# A helical minibinder on the surface of an HxlR-family regulator

The surface we are covering belongs to a bacterial transcriptional regulator of the HxlR family. It is mostly helical, with a hydrophobic patch near the start of the chain and, alongside it, a later stretch that mixes aliphatic and charged side chains.

The target sequence: MLKDVTSPWGVLLLIVLMGDVRRFSELRRMVGGVSEKMLSQTLKRLEAHGLVHRKSYETVPPHVEYSLTPLGRIVGERVEALADCIDTILPDILDARRSPPSPKHAYPDLASTDDPVTRL

The starting binder, 72 residues in three helices: SRKSSRERLIEALKAALGDPELYKLWTSLTERAEKEIEKSGLSPEELIIKRIEIYAGIPLVLIRWDRRERAQ

Backbone model:
Amino acid sequence: MLKDVTSPWGVLLLIVLMGDVRRFSELRRMVGGVSEKMLSQTLKRLEAHGLVHRKSYETVPPHVEYSLTPLGRIVGERVEALADCIDTILPDILDARRSPPSPKHAYPDLASTDDPVTRL
Amino acid sequence: SRKSSRERLIEALKAALGDPELYKLWTSLTERAEKEIEKSGLSPEELIIKRIEIYAGIPLVLIRWDRRERAQ
Repeated sequence: MLKDVTSPWGVLLLIVLMGDVRRFSELRRMVGGVSEKMLSQTLKRLEAHGLVHRKSYETVPPHVEYSLTPLGRIVGERVEALADCIDTILPDILDARRSPPSPKHAYPDLASTDDPVTRL
Repeated sequence: SRKSSRERLIEALKAALGDPELYKLWTSLTERAEKEIEKSGLSPEELIIKRIEIYAGIPLVLIRWDRRERAQ
């Protein structure tokens, strides 16, 4: 269970907002699988922590837009950089093509049998 | 593929949100990491940022790991 400060939906919302300013209905559609109550709560928490900016428009009908604050954008950029790093190094780690320095590192030989369960 | 980091991150987060086993693992790992960073002496603002980085990074690792496991 994630904390009230952030949640799986909260992280997803931050990254979706890296792309553009979004209306609530747009966010709900893009996130999916989340109740309106949960989405609203999450956006309020992100706003309260200074990561998301909420702007209300007095149109007919009225609508609300969400965007990243400068701090929210910095966080999103760091998360994207982390994603790049993981994409670069993770295949080498999972491939286990590194030397087997010990028996448990004794490499789950991905090609030693036709059983893909024991390989990776 | 040359999907942007943002697109890959969105895909990973949605995949973890849509798979009950991955979601449970994701939240469990995040909870452990949060306990460790709360001991760090970081300011409240820094803690929030660090939590978000952890929450986002774990799914990227989990989805790639899970795909290799499910290639069985």

All structures here are models, so every effect on binding is a prediction, not a measurement.

At the outset, binder helix 1 lays Leu9, Ile10 and Leu13 over the target's Val11, Leu12, Ile15 and Val16. Helix 2 brings Tyr23 and Trp26 to the target's Pro8, and helix 3 runs from the target's Val5 out to its Asp95. Each candidate is made from the running best and compared with it. Substitutions always refer to the binder.

## A binder loop and the length of helix 3

We begin with D19S, which is predicted to be neutral. This loop position has no lasting contact with the target as either aspartate or serine, so its charge seems to matter little. The starting design remains the running best.

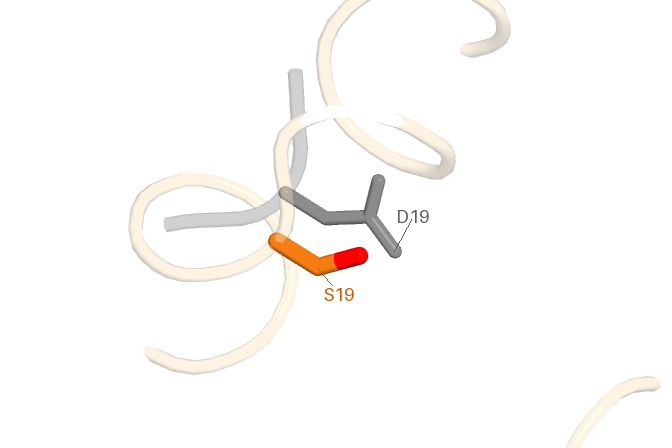
D19S, with no target residue near enough to draw; close-ups show the old side chain in gray, the new one in orange and target residues in blue. The close-ups each come from a single predicted structure, whose polar contacts are dashed; only those that persist from model to model count as bonds in the text.

With I48F/G57V, predicted affinity rises sharply. Both sit in helix 3. Ile48 meets the target's Val5, whereas phenylalanine also reaches its His49 and Leu51. Gly57 only grazes the target's Leu82 and Ile86, while valine nestles against both and against Ala83. Each plausibly fills vacant space with nonpolar surface, though we cannot divide the credit. Both are carried forward.

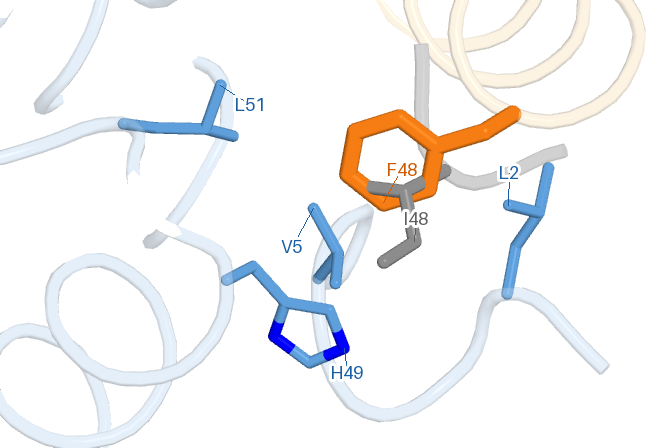
I48F beside the target's Leu2, Val5, His49 and Leu51.

Next comes R64M, and predicted affinity increases. Arg64, in helix 3, forms a salt bridge with the target's Asp87 and leans on Leu90. Methionine gives up the bridge but lies against the target's Ile86, Leu90 and Pro91. Although the binder's Val61 loses touch with Leu90, covering this nonpolar patch appears to be worth more than the ion pair. Met64 joins the running best.

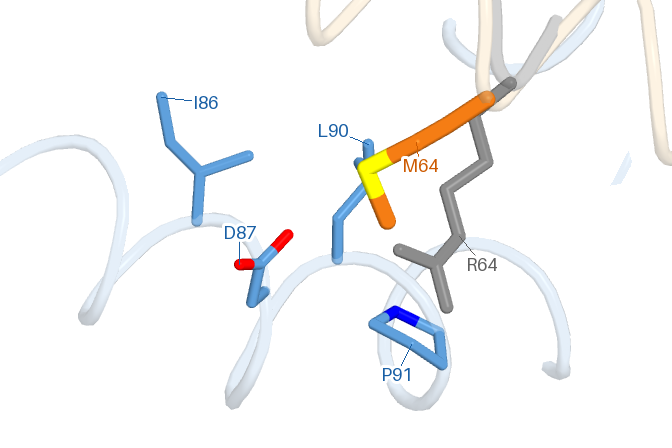
R64M near the target's Ile86, Asp87, Leu90 and Pro91, with the old binder laid onto the new pose.

The candidate R2P/S28E/E45Q/R68Y is a better predicted binder. Positions 2, 28 and 45 have no steady hold on the target before or after. Near the end of helix 3, Arg68 touches the target's Leu94 and pairs with Asp95; tyrosine rests on both, hydrogen-bonding to Asp95 and to the Leu94 backbone. That makes Tyr68 a plausible contributor, but it is not tested alone. All four are carried forward.

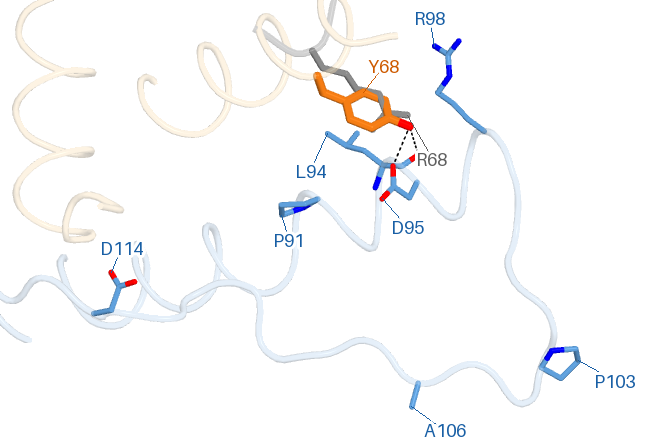
R68Y with target residues including Pro91, Leu94, Asp95 and Arg98.

## Around the target's Pro8 and Ile15

W26F is predicted to be strongly deleterious. Trp26, in helix 2, spans the target's Pro8 and Val11, and with phenylalanine the binder has no reliable modeled position. The smaller ring may be unable to cover both residues, or may support the binder's own fold less well. We keep tryptophan.

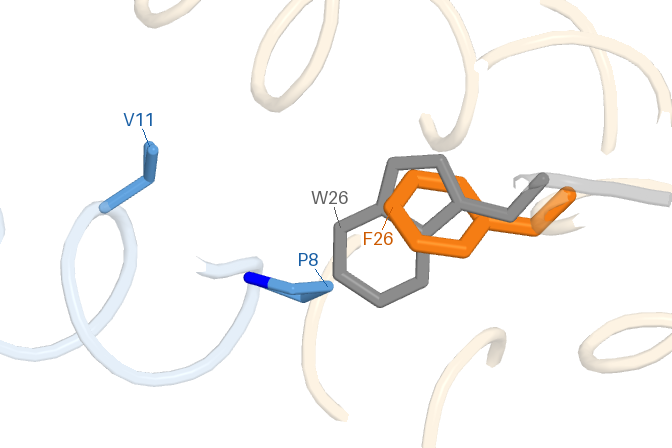
W26F next to the target's Pro8 and Val11.

For P2R/I10A/E34D/V61A, predicted affinity falls steeply. Position 2 has no regular target partner, but Ile10 sits among the target's Leu12, Ile15 and Val16, Glu34 touches its Leu2, and Val61 its Ile86. Shortening those three side chains probably removes useful packing. The modeled complex is too uncertain to show which loss matters, and the running best stands.

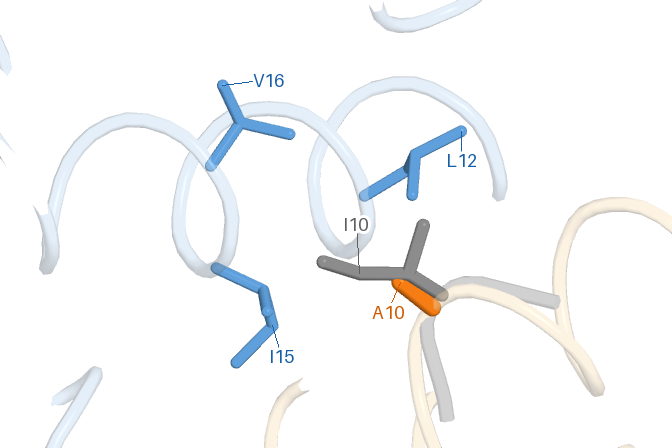
I10A facing the target's Leu12, Ile15 and Val16.

S5L/I10E/V57F/L60V makes a much poorer predicted binder. Leucine cannot supply the side-chain hydrogen bonding that Ser5 offers the target's Asp84 and Asp87, and glutamate brings charge into Ile10's hydrophobic site. Phe57 might crowd the target's Leu82 and Ile86, while Val60 might fall short of Ala83 and Ile86. Without a trustworthy pose these remain possibilities, and none of the four is kept.

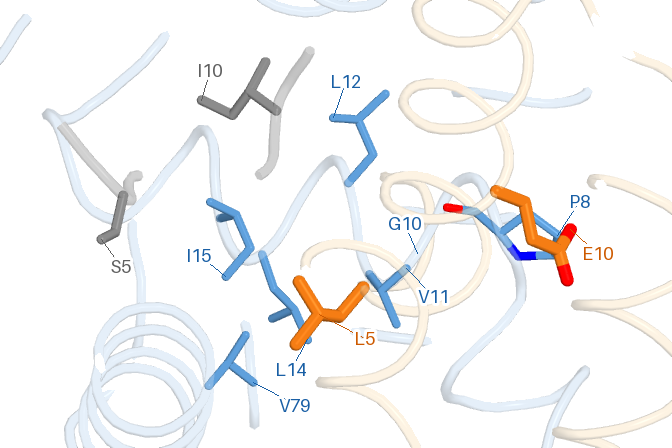
S5L/I10E laid onto the earlier design's pose, with target residues including Val11, Leu12, Ile15 and Val79.

Predicted affinity decreases greatly with R8L/W26F. In helix 1, Leu8 still touches the target's Asp87 but cannot form arginine's salt bridge. Phe26 keeps the target's Pro8 and loses Val11, the binder shifts, and its Tyr23 leaves Pro8. Since W26F alone is so costly in the predictions, we cannot tell what R8L adds. Neither is retained.

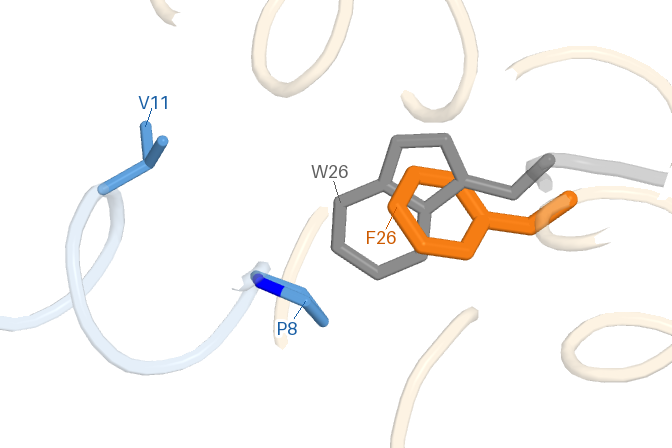
The W26F site with the target's Pro8 and Val11.

## The target's Arg78 to Arg98, and back to Pro8

M64R/Y68R restores two starting residues, and predicted affinity falls a long way. Both arginines regain their salt bridges, to the target's Asp87 and Asp95 respectively. But position 64 loses the target's Ile86 and Pro91, while position 68 loses the hydrogen bond to the Leu94 backbone and puts positive charge near the target's Arg98. Close packing seems to suit this end better than ion pairs do, so Met64 and Tyr68 stay.

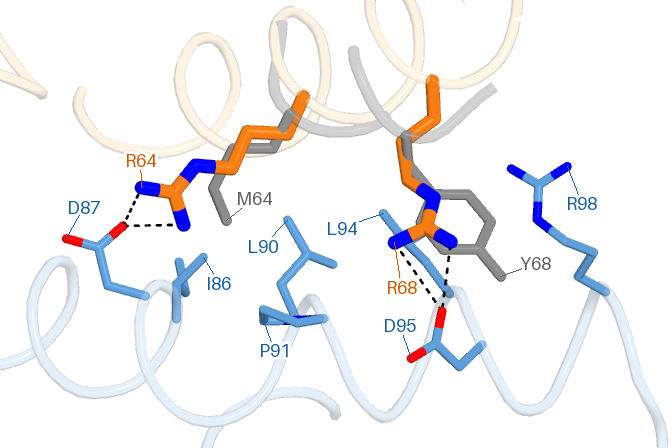
M64R/Y68R along the target's Ile86, Asp87, Leu90, Pro91, Leu94, Asp95 and Arg98.

The pair W26F/E53F is predicted to be highly deleterious. Glu53, in helix 3, lies against the target's Arg78 and Val79 and forms a salt bridge with the arginine. Phenylalanine removes that charge, and the binder finds no convincing placement. W26F could account for this by itself, and we keep neither.

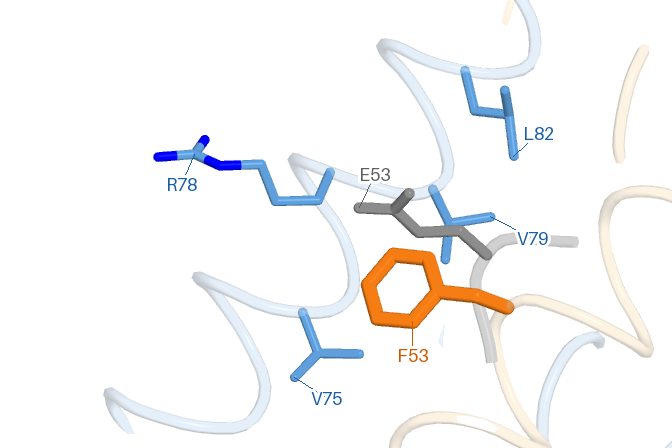
E53F near the target's Val75, Arg78, Val79 and Leu82.

A15E/W26F is also a far poorer predicted binder. Position 15, in helix 1, has no stable target contact with either side chain. Phe26 again holds the target's Pro8 without Val11, and the binder's Tyr23 again comes away from Pro8. The recurrence suggests that the larger indole helps seat this part of helix 2. The running best is unchanged.

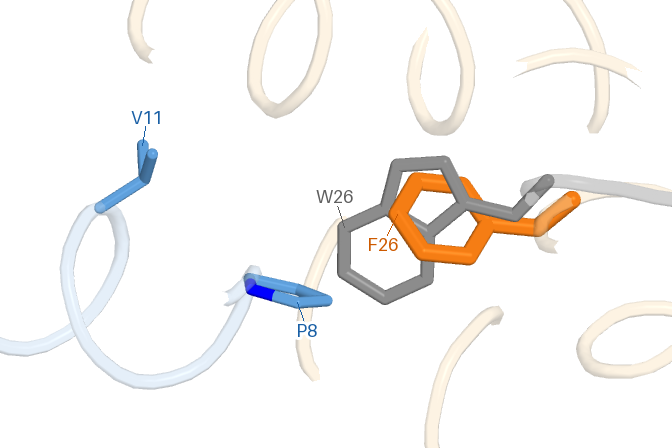
W26F beside the target's Pro8 and Val11.

Now take E53F alone: predicted affinity decreases sharply. The model cannot place the binder with any assurance, even with Trp26 present. A bulky, neutral ring is presumably a poor replacement for a carboxylate paired with the target's Arg78, particularly with the binder's positively charged Lys50 nearby. Glu53 stays.

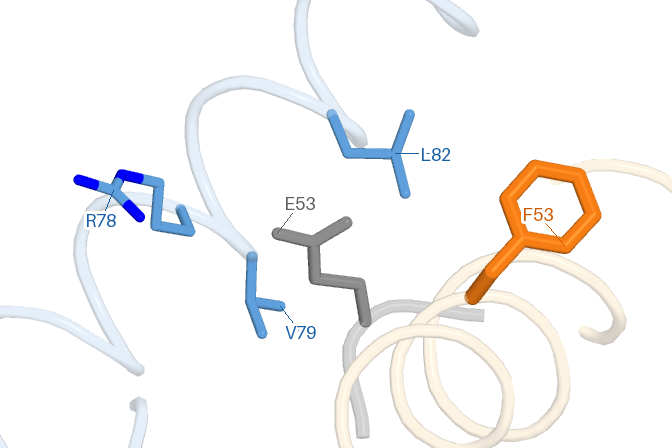
E53F against the target's Arg78, Val79 and Leu82.

## Helix 1 and its neighbors in helix 3

With A16V, predicted affinity falls. Neither alanine nor valine at this helix 1 position keeps contact with the target, so direct contacts do not explain the result. The binder's Tyr55 does lose the target's Ser7, Pro8 and Val11, hinting that the branched side chain disturbs how the helices sit together. We retain alanine.

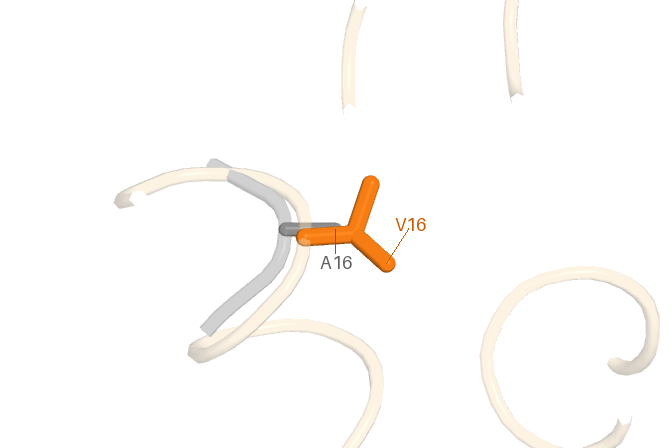
A16V, with no target residue close enough to be drawn.

S5A/W26F is predicted to be severely deleterious. Alanine lacks the hydroxyl that Ser5 presents to the target's Asp84 and Asp87, and no dependable pose emerges. With W26F in the same candidate, we learn little about the serine itself. Both are set aside.

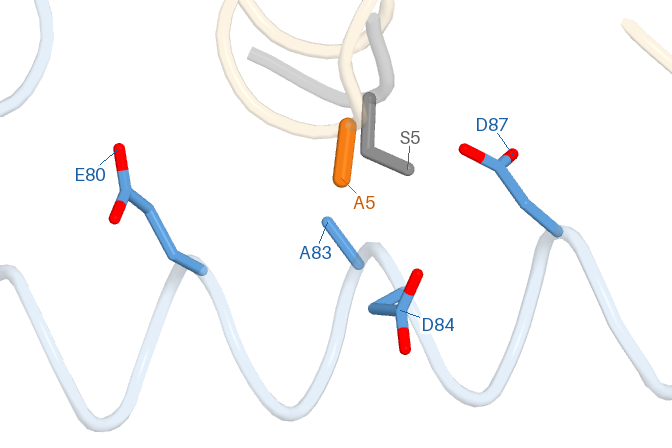
S5A near the target's Glu80, Ala83, Asp84 and Asp87.

For S5A/E53L/V57A/M64R, predicted affinity decreases by a wide margin, and the binder shifts. Ala5 touches the target's Asp84 without hydrogen bonding, and Leu53 meets Arg78 and Val79 without a salt bridge. Ala57 retains the target's Leu82, and Arg64 bridges to Asp87, but both lose Ile86. Polar pairing and hydrophobic cover are given up together, so no single cause stands out. The running best holds.

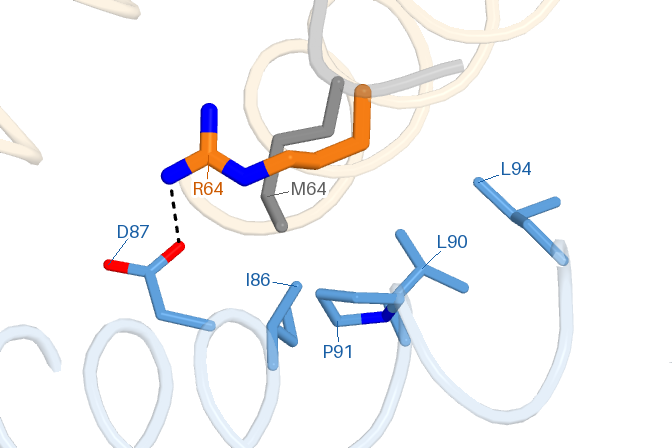
M64R with the target's Ile86, Asp87, Leu90, Pro91 and Leu94.

## Near the target's Glu80 and Arg78

R6H/I49L gives a much poorer predicted binder. Arg6, in helix 1, lies along the target's Met18 and forms a salt bridge with Glu80; Ile49, in helix 3, rests against its Arg78. Histidine is shorter than arginine and mostly uncharged, and leucine branches differently from isoleucine. Either could matter, as the new pose is unresolved, and neither is kept.

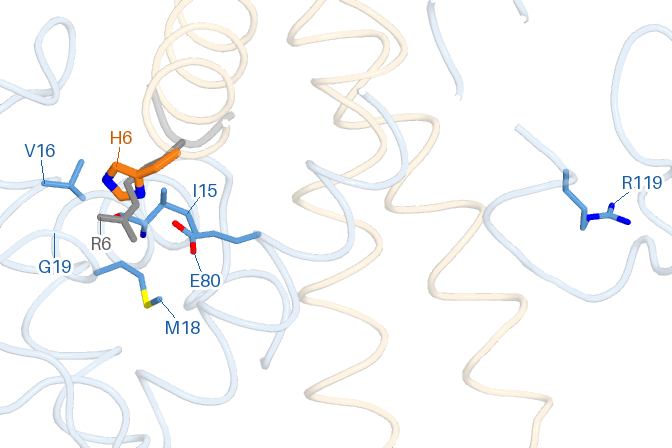
R6H with target residues including Ile15, Met18 and Glu80.

Predicted affinity falls heavily with R6G/E53D. Glycine removes the side chain that pairs with the target's Glu80 and tends to weaken helices. Aspartate keeps the charge at position 53 but may be too short to reach the target's Arg78 as glutamate does. The docking is too doubtful to check either idea, and the running best remains.

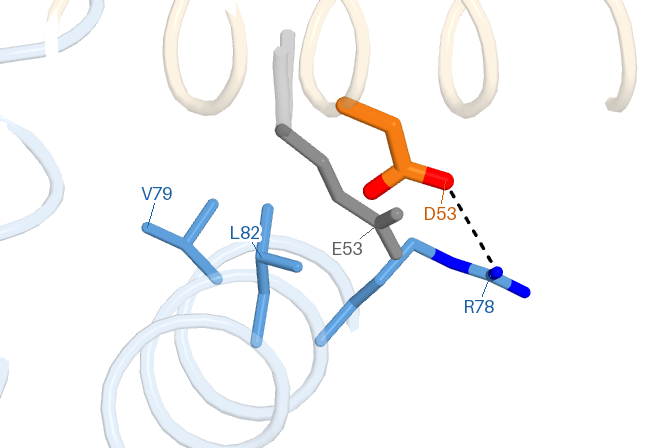
E53D beside the target's Arg78, Val79 and Leu82.

P2K/R6H/I49V/Q72L is predicted to be strongly deleterious. His6 touches the target's Ile15 and Glu80 but loses Met18 and the salt bridge. Val49 trades the target's Arg78 for Val75, and the binder's Tyr68 loses its hydrogen bond to the target's backbone. Lys2 makes no lasting contact, while Leu72 settles against the target's Arg98, which glutamine only brushes. That gain apparently cannot offset the losses, and we keep none of them.

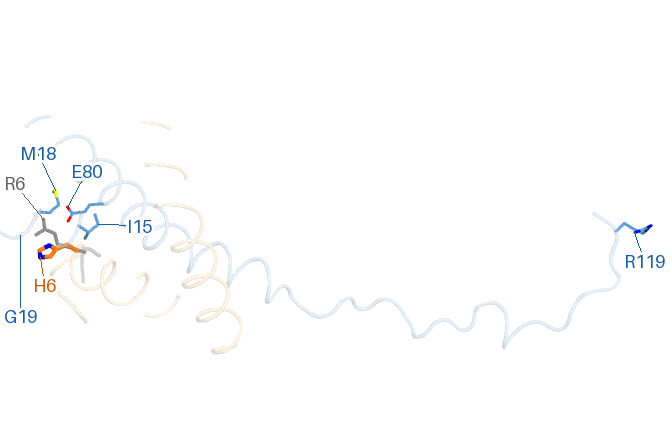
R6H near target residues including Ile15, Met18, Gly19 and Glu80.

## The middle of helix 3

With Y55A/A56I, predicted affinity decreases dramatically. Tyr55 covers the target's Leu2, Thr6, Ser7, Pro8 and Val11, whereas alanine only skims Thr6 and Val11. Ile56 keeps alanine's contacts with the target's Val11 and Val79 and adds Ala83, but the binder moves and its Ser5 loses the hydrogen bond to the target's Asp87. The missing ring, crowding by isoleucine, or both could be responsible. Neither is carried forward.

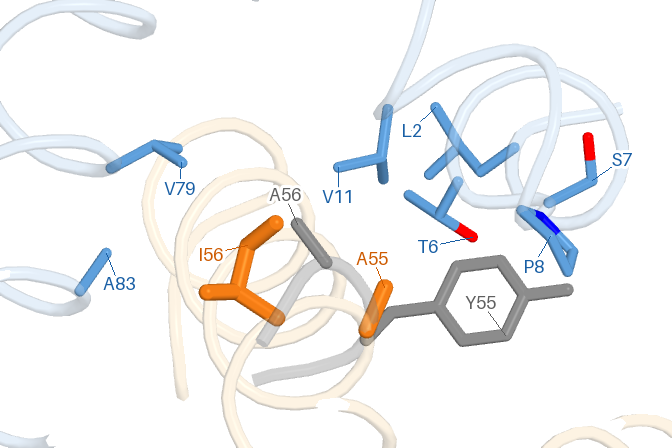
Y55A/A56I with the target's Leu2, Thr6, Ser7, Pro8, Val11, Val79 and Ala83.

## The whole interface

The overall best carries R2P/S28E/E45Q/I48F/G57V/R64M/R68Y. It is a far better predicted binder than the starting design, and its interface is modeled with confidence.

Its sequence: SPKSSRERLIEALKAALGDPELYKLWTELTERAEKEIEKSGLSPQELFIKRIEIYAVIPLVLIMWDRYERAQ

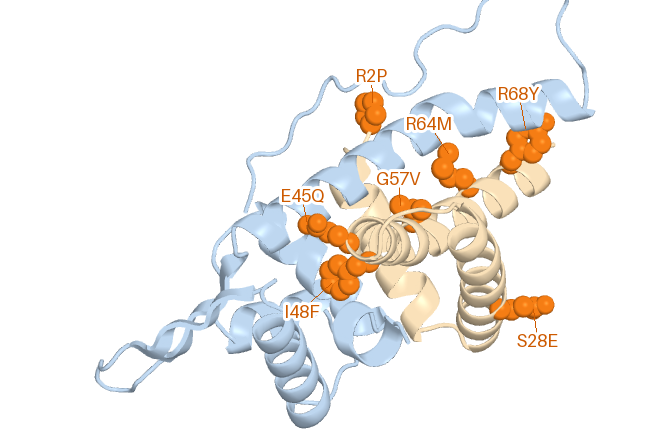
The final complex, with the target in pale blue, the binder in pale orange and side chains that differ from the start as orange spheres.

So what does this target want? The predictions favor hydrophobic cover along binder helix 3: Phe48 at the target's Val5 and Leu51, and Val57, Leu60 and Met64 over its stretch from Leu82 to Pro91. They also favor the design with Tyr68, which combines packing and hydrogen bonding at the target's Leu94 and Asp95. Around the target's Pro8 and Val11, they favor large aromatics, Trp26 and Tyr55, with the aliphatic Ile10 covering its Leu12, Ile15 and Val16.

The favored polar contacts are the binder's Glu53 with the target's Arg78, Arg6 with Glu80, and Ser5 and Arg8 at the acidic patch of Asp84 and Asp87. Among these interface positions, only Trp26, Glu53 and Met64 are supported by single substitutions; the others rest on combined changes and modeled contacts.

The predictions argue against shrinking the aromatics, shortening or charging Ile10, removing the charges at 6 and 53, and placing valine at 16, even though that position lies off the contact surface. They also caution against choosing arginine at 64 and 68 simply because target aspartates are nearby, since uncharged side chains that fit the surrounding surface are the better predicted choice there.